# Designing a minibinder against a putative NifX family protein

The target is a putative Fe-Mo cluster-binding NifX family protein from Rhizomicrobium. All structures and outcomes here are computed, and none has been tested experimentally.

Target sequence: MKFAVASEDFQSISGHAGHAARFLVYEAEAGEHPVEIARIDLNEEQTVHNFKGGAHPLDGVQVLIAGSAGGCFVEKMKERGITTVVAPNMAPATAVAAYMLGILAPLTEAGACSCSHEH

Starting 70-residue binder: GPSFISEETAERIFEFLDFVMRRGDENGLDYGLELMESLAKSPKERKEARKVRKELLKMGRAEIERRRAA

The binder's first helix lays Glu15 against target Leu101, Phe16 against target Thr94, Ala98, Leu101 and Ile103, and Phe19 against target His33, Pro34, Ala93, Thr94 and Ala97. In the following loop, Asp25 hydrogen-bonds to target Thr94 and the Ala91 backbone.

From the second helix, Asn27 meets target Asn89, and Leu35 meets target Ile103. Tyr31 rests on target Pro88 and Met90 and hydrogen-bonds to the Ile103 backbone. This design is the first lead, and every replacement below is in the binder.

## Round 1: glutamate 15 to aspartate, phenylalanine 16 to aspartate, aspartate 25 to serine

Relative to the current lead, these replacements make the predicted interaction much weaker. No reliable pose emerges. Putting a charge on Phe16's hydrophobic patch and shortening a hydrogen-bonding side chain could both hurt, but their effects cannot be separated.

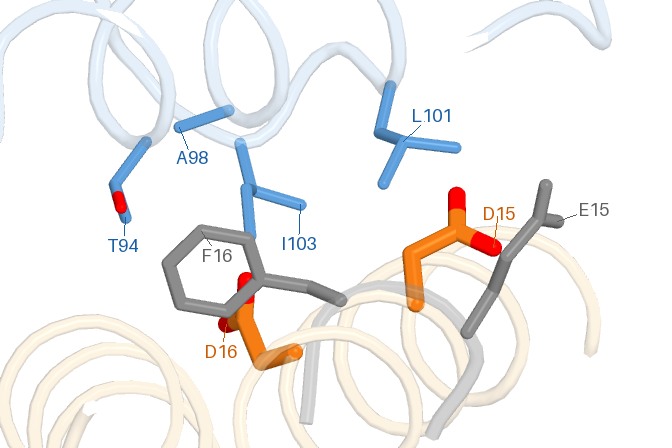
Aspartates 15 and 16 overlaid on the lead's pose near target Thr94, Ala98, Leu101 and Ile103, with old side chains gray, new ones orange and target residues blue. Throughout, dashed lines are the polar contacts of just the one model drawn; the discussion ignores those that don't recur across predictions.

## Round 2: phenylalanine 19 to arginine, arginine 22 to glycine, leucine 35 to lysine

This variant is predicted to bind worse. Arg19 keeps target His33 and hydrogen-bonds to the Glu32 backbone, but gives up the ring's other partners, which may outweigh the new bond. Lys35 still meets target Ile103, Tyr31 gains target Leu104, and position 22 stays unengaged.

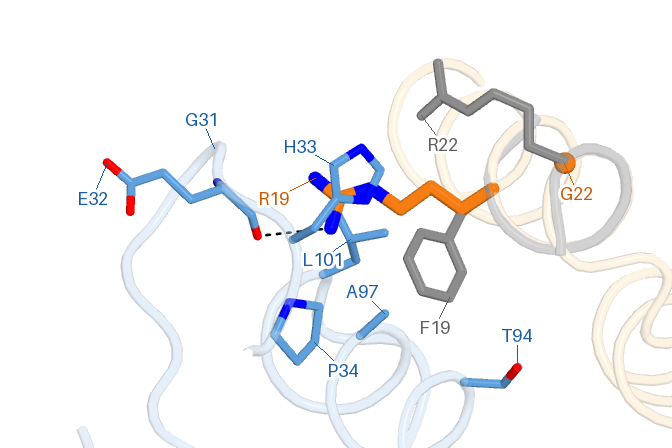
Arg19 and Gly22 with target Glu32, His33 and Pro34.

## Round 3: arginine 22 to glutamate

The computed verdict is that this replacement is inconsequential. Arg22 has no steady partner and glutamate only grazes target His33, so charge here seems to matter little.

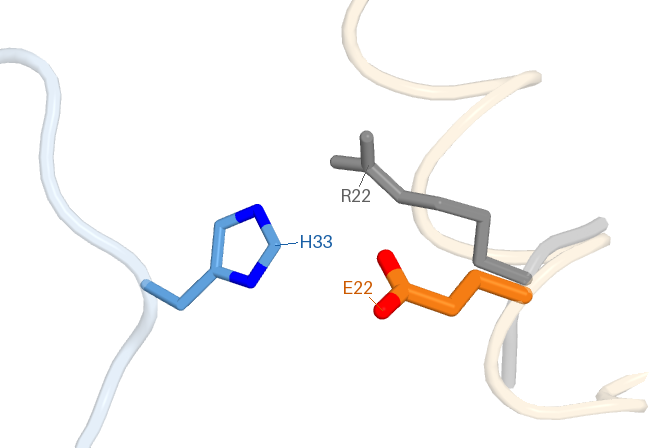
Arginine 22 to glutamate beside target His33.

## Round 4: arginine 23 to lysine, asparagine 27 to methionine, glycine 28 to aspartate

With these replacements, predicted affinity drops sharply. The model cannot place the binder confidently. Arg23 only brushes target Ala93, while Gly28 lies near target Met90 and Thr94, where a side chain might not fit. Losing Asn27's polar group could also contribute.

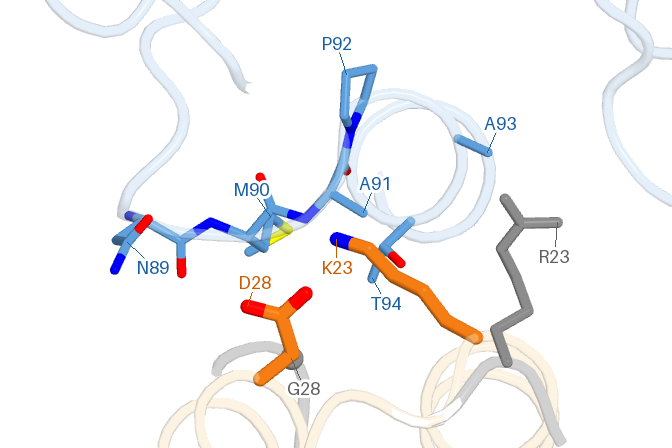
Asp28 and Lys23 overlaid on the lead's pose near target Met90, Ala93 and Thr94.

## Round 5: phenylalanine 16 to glycine, phenylalanine 19 to tyrosine, arginine 23 to lysine

Given these changes, the model expects greatly diminished binding. The pose becomes uncertain. Glycine removes the entire Phe16 ring, making it a likelier cause than the two conservative replacements.

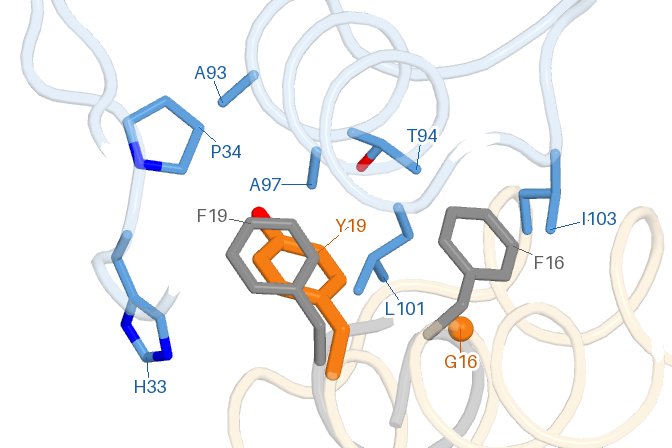
Tyr19 and Gly16 overlaid on the lead's pose near target His33, Thr94 and Leu101.

## Round 6: phenylalanine 19 to isoleucine, aspartate 25 to phenylalanine, glycine 28 to methionine

This set makes the modelled interaction far weaker than the current lead's. No dependable pose remains. Position 19 loses its ring, position 25 its hydrogen-bonding group, and position 28 gains bulk, so any could be responsible.

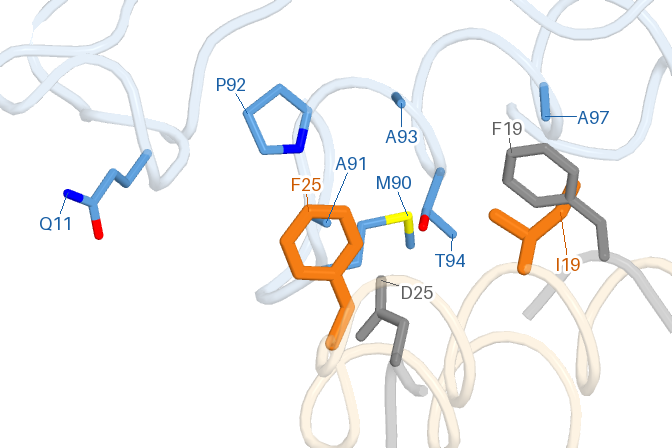
Ile19 and Phe25 overlaid on the lead's pose near target Ala91, Thr94 and Ala97.

## Round 7: phenylalanine 19 to methionine

The methionine variant is expected to bind worse. It keeps target Thr94 and Ala97 but loses His33, Pro34 and Ala93. Hydrophobicity alone appears insufficient, as a broad ring can span both the target's helix and its neighboring loop.

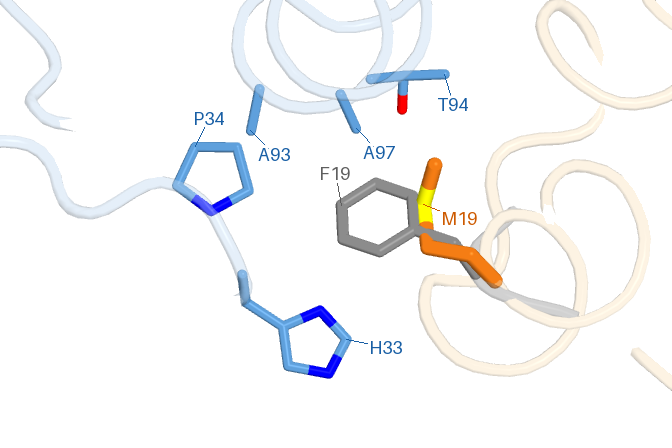
Phenylalanine 19 to methionine with target His33, Pro34, Ala93, Thr94 and Ala97.

## Round 8: phenylalanine 16 to methionine, phenylalanine 19 to leucine, glycine 28 to valine

The model judges this combination severely detrimental. It finds no convincing placement. Both rings give way to aliphatic side chains while position 28 grows, so poorer packing and crowding are both plausible.

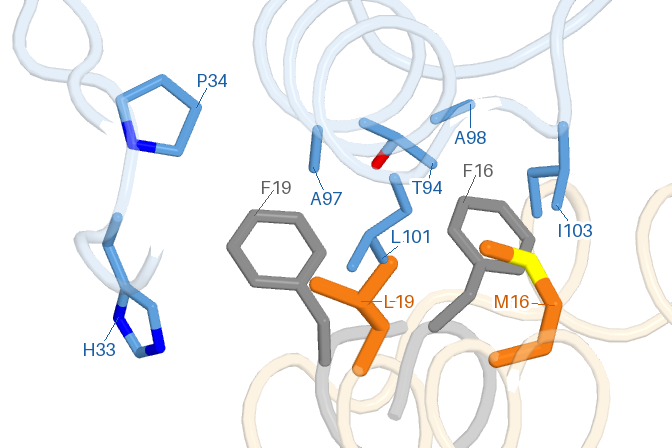
Leu19 and Met16 overlaid on the lead's pose near target His33, Ala97 and Leu101.

## Round 9: phenylalanine 19 to tyrosine, arginine 22 to glutamate, serine 42 to threonine

As a result of these replacements, predicted affinity increases, and the variant becomes the current lead. Tyr19 keeps target His33, Pro34 and Ala97 but drops Ala93 and Thr94. Glu22, neutral alone, skims target His33, and loop position 42 stays off the interface. Tyrosine evidently fits, but the contacts do not explain the gain.

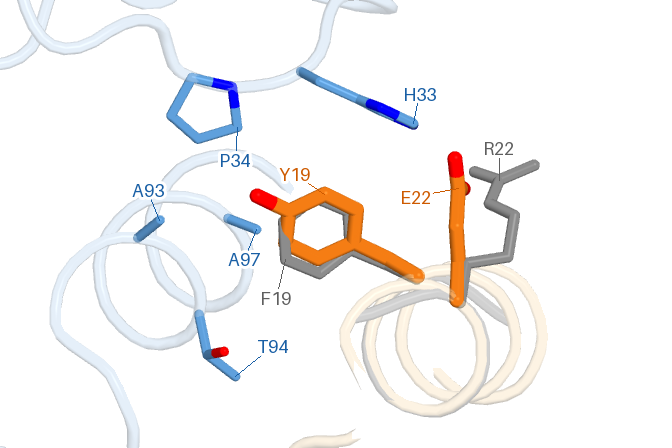
Tyr19 and Glu22 with target His33, Pro34 and Ala97.

## Round 10: glutamate 22 to serine

Given serine here, the model expects essentially unaltered binding. The faint touch on target His33 disappears, suggesting it contributes little. The lead keeps Glu22.

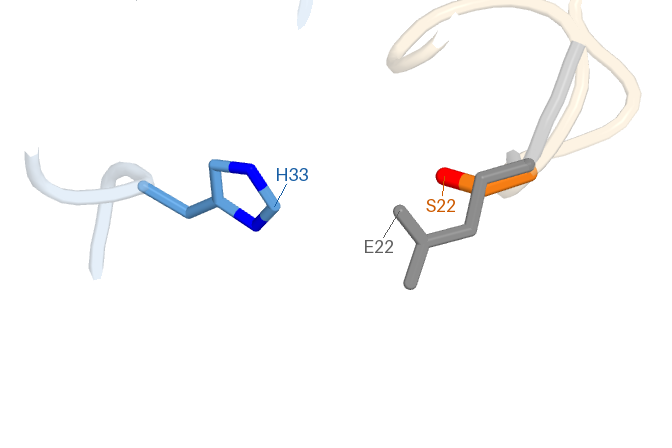
Glutamate 22 to serine beside target His33.

## Round 11: leucine 35 to valine

Valine makes the predicted interaction stronger and is carried forward. Both side chains rest on target Ile103, and Asp25 loses some packing on target Ala91. The smaller residue may fit more comfortably, though the contacts show no clear reason.

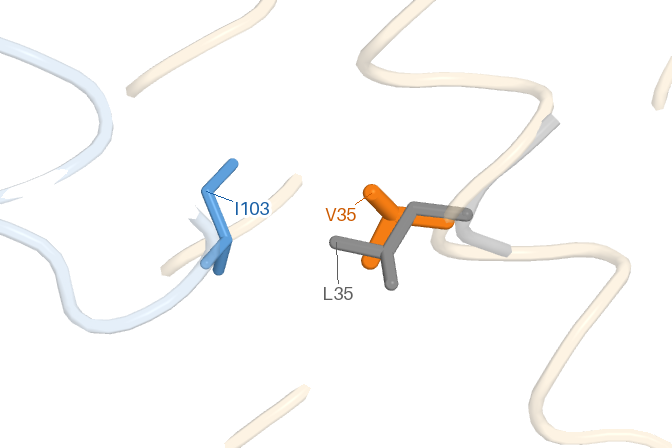
Leucine 35 to valine against target Ile103.

## Round 12: phenylalanine 16 to tryptophan, glutamate 22 to glutamine, tyrosine 31 to valine

This variant is predicted to bind much worse. Its placement is unreliable. Tryptophan may be too large for the Phe16 site, while valine cannot supply Tyr31's hydrogen bond and is unlikely to span target Pro88, Met90, Ile103 and Leu104.

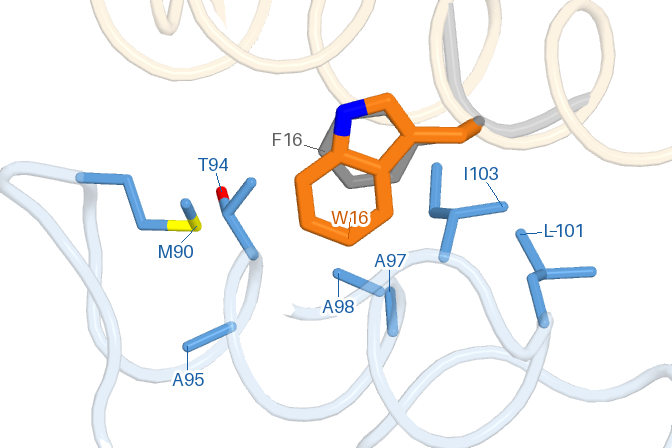
Trp16 overlaid on the lead's pose near target Thr94, Ala98, Leu101 and Ile103.

## Round 13: glutamate 15 to alanine, asparagine 27 to aspartate, methionine 59 to glutamate

The computed effect is inconsequential, so the current lead stands. Ala15 still touches target Leu101, Asp27 adds a hydrogen bond to target Asn89, and position 59, in the third helix, makes no steady contact. A new hydrogen bond does not guarantee a net gain.

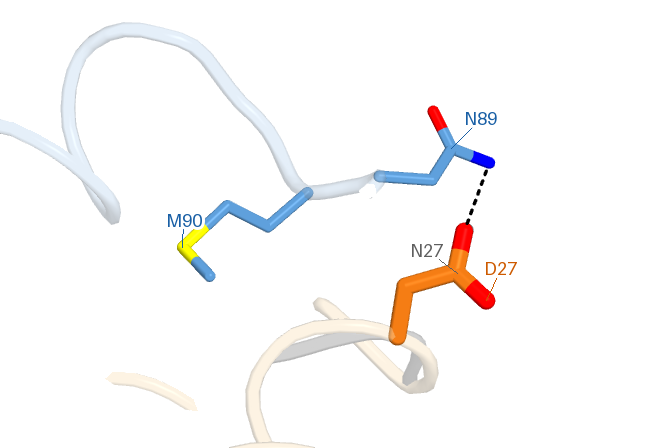
Asparagine 27 to aspartate with target Asn89 and Met90.

## Round 14: methionine 21 to isoleucine, glutamate 22 to tyrosine, methionine 59 to glutamate

With these replacements, predicted affinity rises, and all three join the current lead. Tyr22 packs against target His33, which glutamate only grazed, and Phe16 gains target Ala97. Ring-to-ring packing is a plausible cause, but Ile21 and Glu59, both off the interface, could help indirectly.

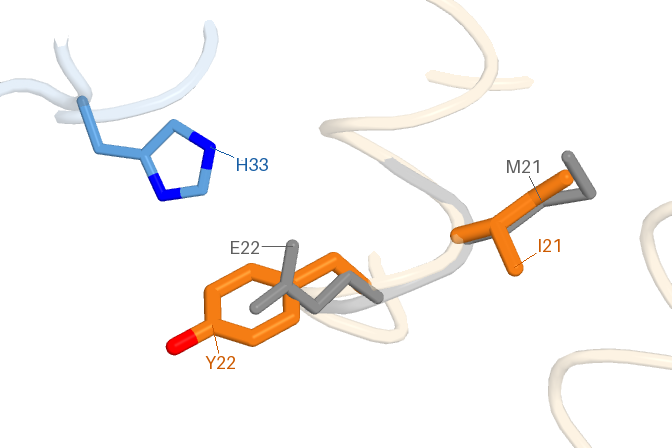
Tyr22 and Ile21 with target His33.

## Round 15: phenylalanine 16 to histidine

Given histidine here, the model expects greatly diminished binding. This one change leaves no trustworthy pose. A smaller, polar ring presumably suits the patch around target Ala98, Leu101 and Ile103 poorly.

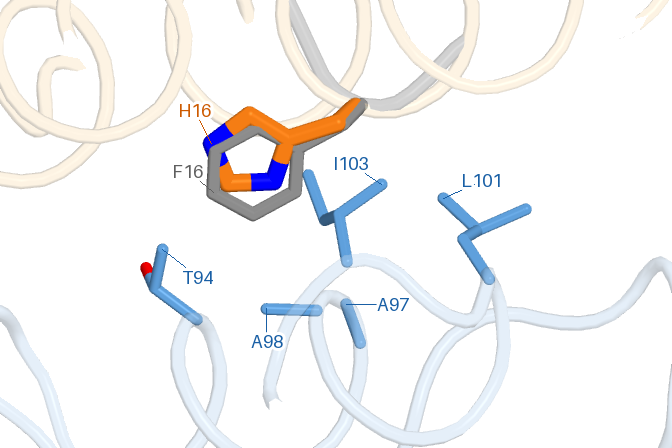
His16 overlaid on the lead's pose near target Ala98, Leu101 and Ile103.

## Round 16: aspartate 25 to asparagine

Asparagine makes the predicted interaction far weaker. Despite its similar size, the pose becomes uncertain. Aspartate can accept hydrogen bonds through both side-chain oxygens, so a neutral amide may serve target Thr94 and the Ala91 backbone less well.

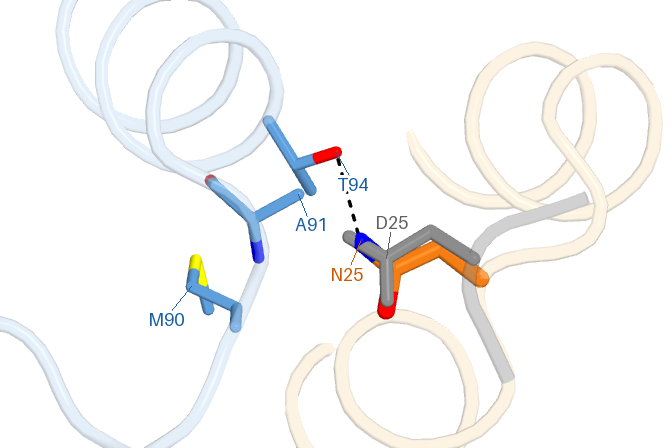
Asn25 overlaid on the lead's pose near target Met90, Ala91 and Thr94.

## Round 17: arginine 12 to proline, glutamate 15 to aspartate, phenylalanine 16 to valine

This variant is expected to bind far worse. Val16 keeps target Ala98, Leu101 and Ile103 but loses Thr94 and Ala97. Pro12 and Asp15 touch target Leu101, Val20 gains target Thr94, and Asp25 gains target Met90. These apparently cannot offset the missing ring or possible helix strain from proline.

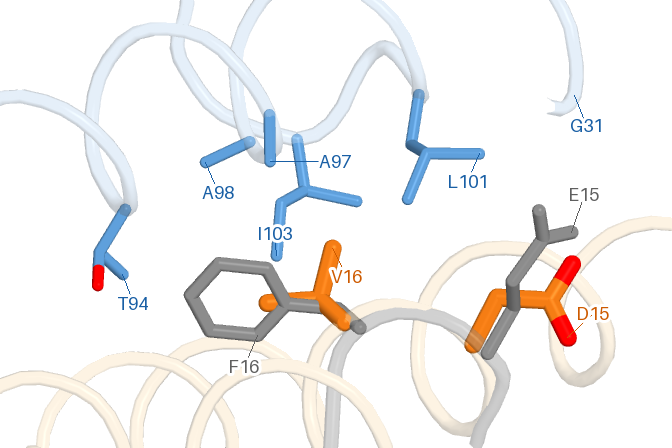
Val16 and Asp15 with target Thr94, Ala97, Leu101 and Ile103.

## What this target wants

The best design comes from round 14 and is predicted to bind far better than the start, with a confidently modelled interface. It carries Tyr19, Ile21, Tyr22, Val35, Thr42 and Glu59.

Final sequence: GPSFISEETAERIFEFLDYVIYRGDENGLDYGLEVMESLAKTPKERKEARKVRKELLKEGRAEIERRRAA

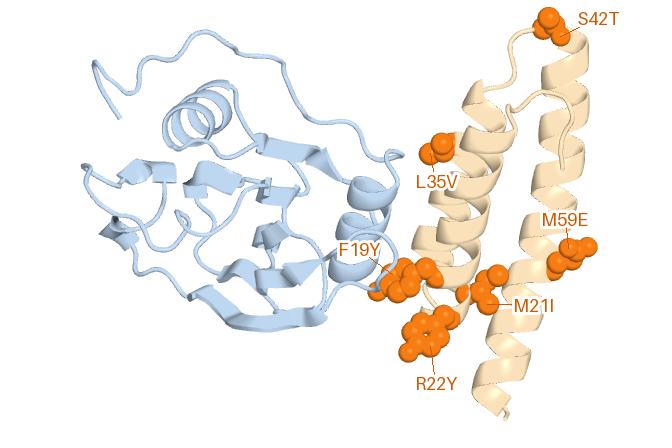
The final complex, with the target pale blue, the binder pale orange and changed side chains as orange spheres.

The predictions favor phenylalanine at binder position 16, on the target's hydrophobic patch, and aspartate at 25, bonding to target Ala91 and Thr94. They favor an aromatic ring at 19 beside target His33 and Pro34, and valine over leucine at 35. Tyrosine at 22 and 31 and glycine at 28 look worth keeping, though none is tested alone. Positions 15 and 27 seem more forgiving.

The changes they disfavor most clearly are a polar ring at 16, a neutral amide at 25 and a flexible chain in place of the ring at 19.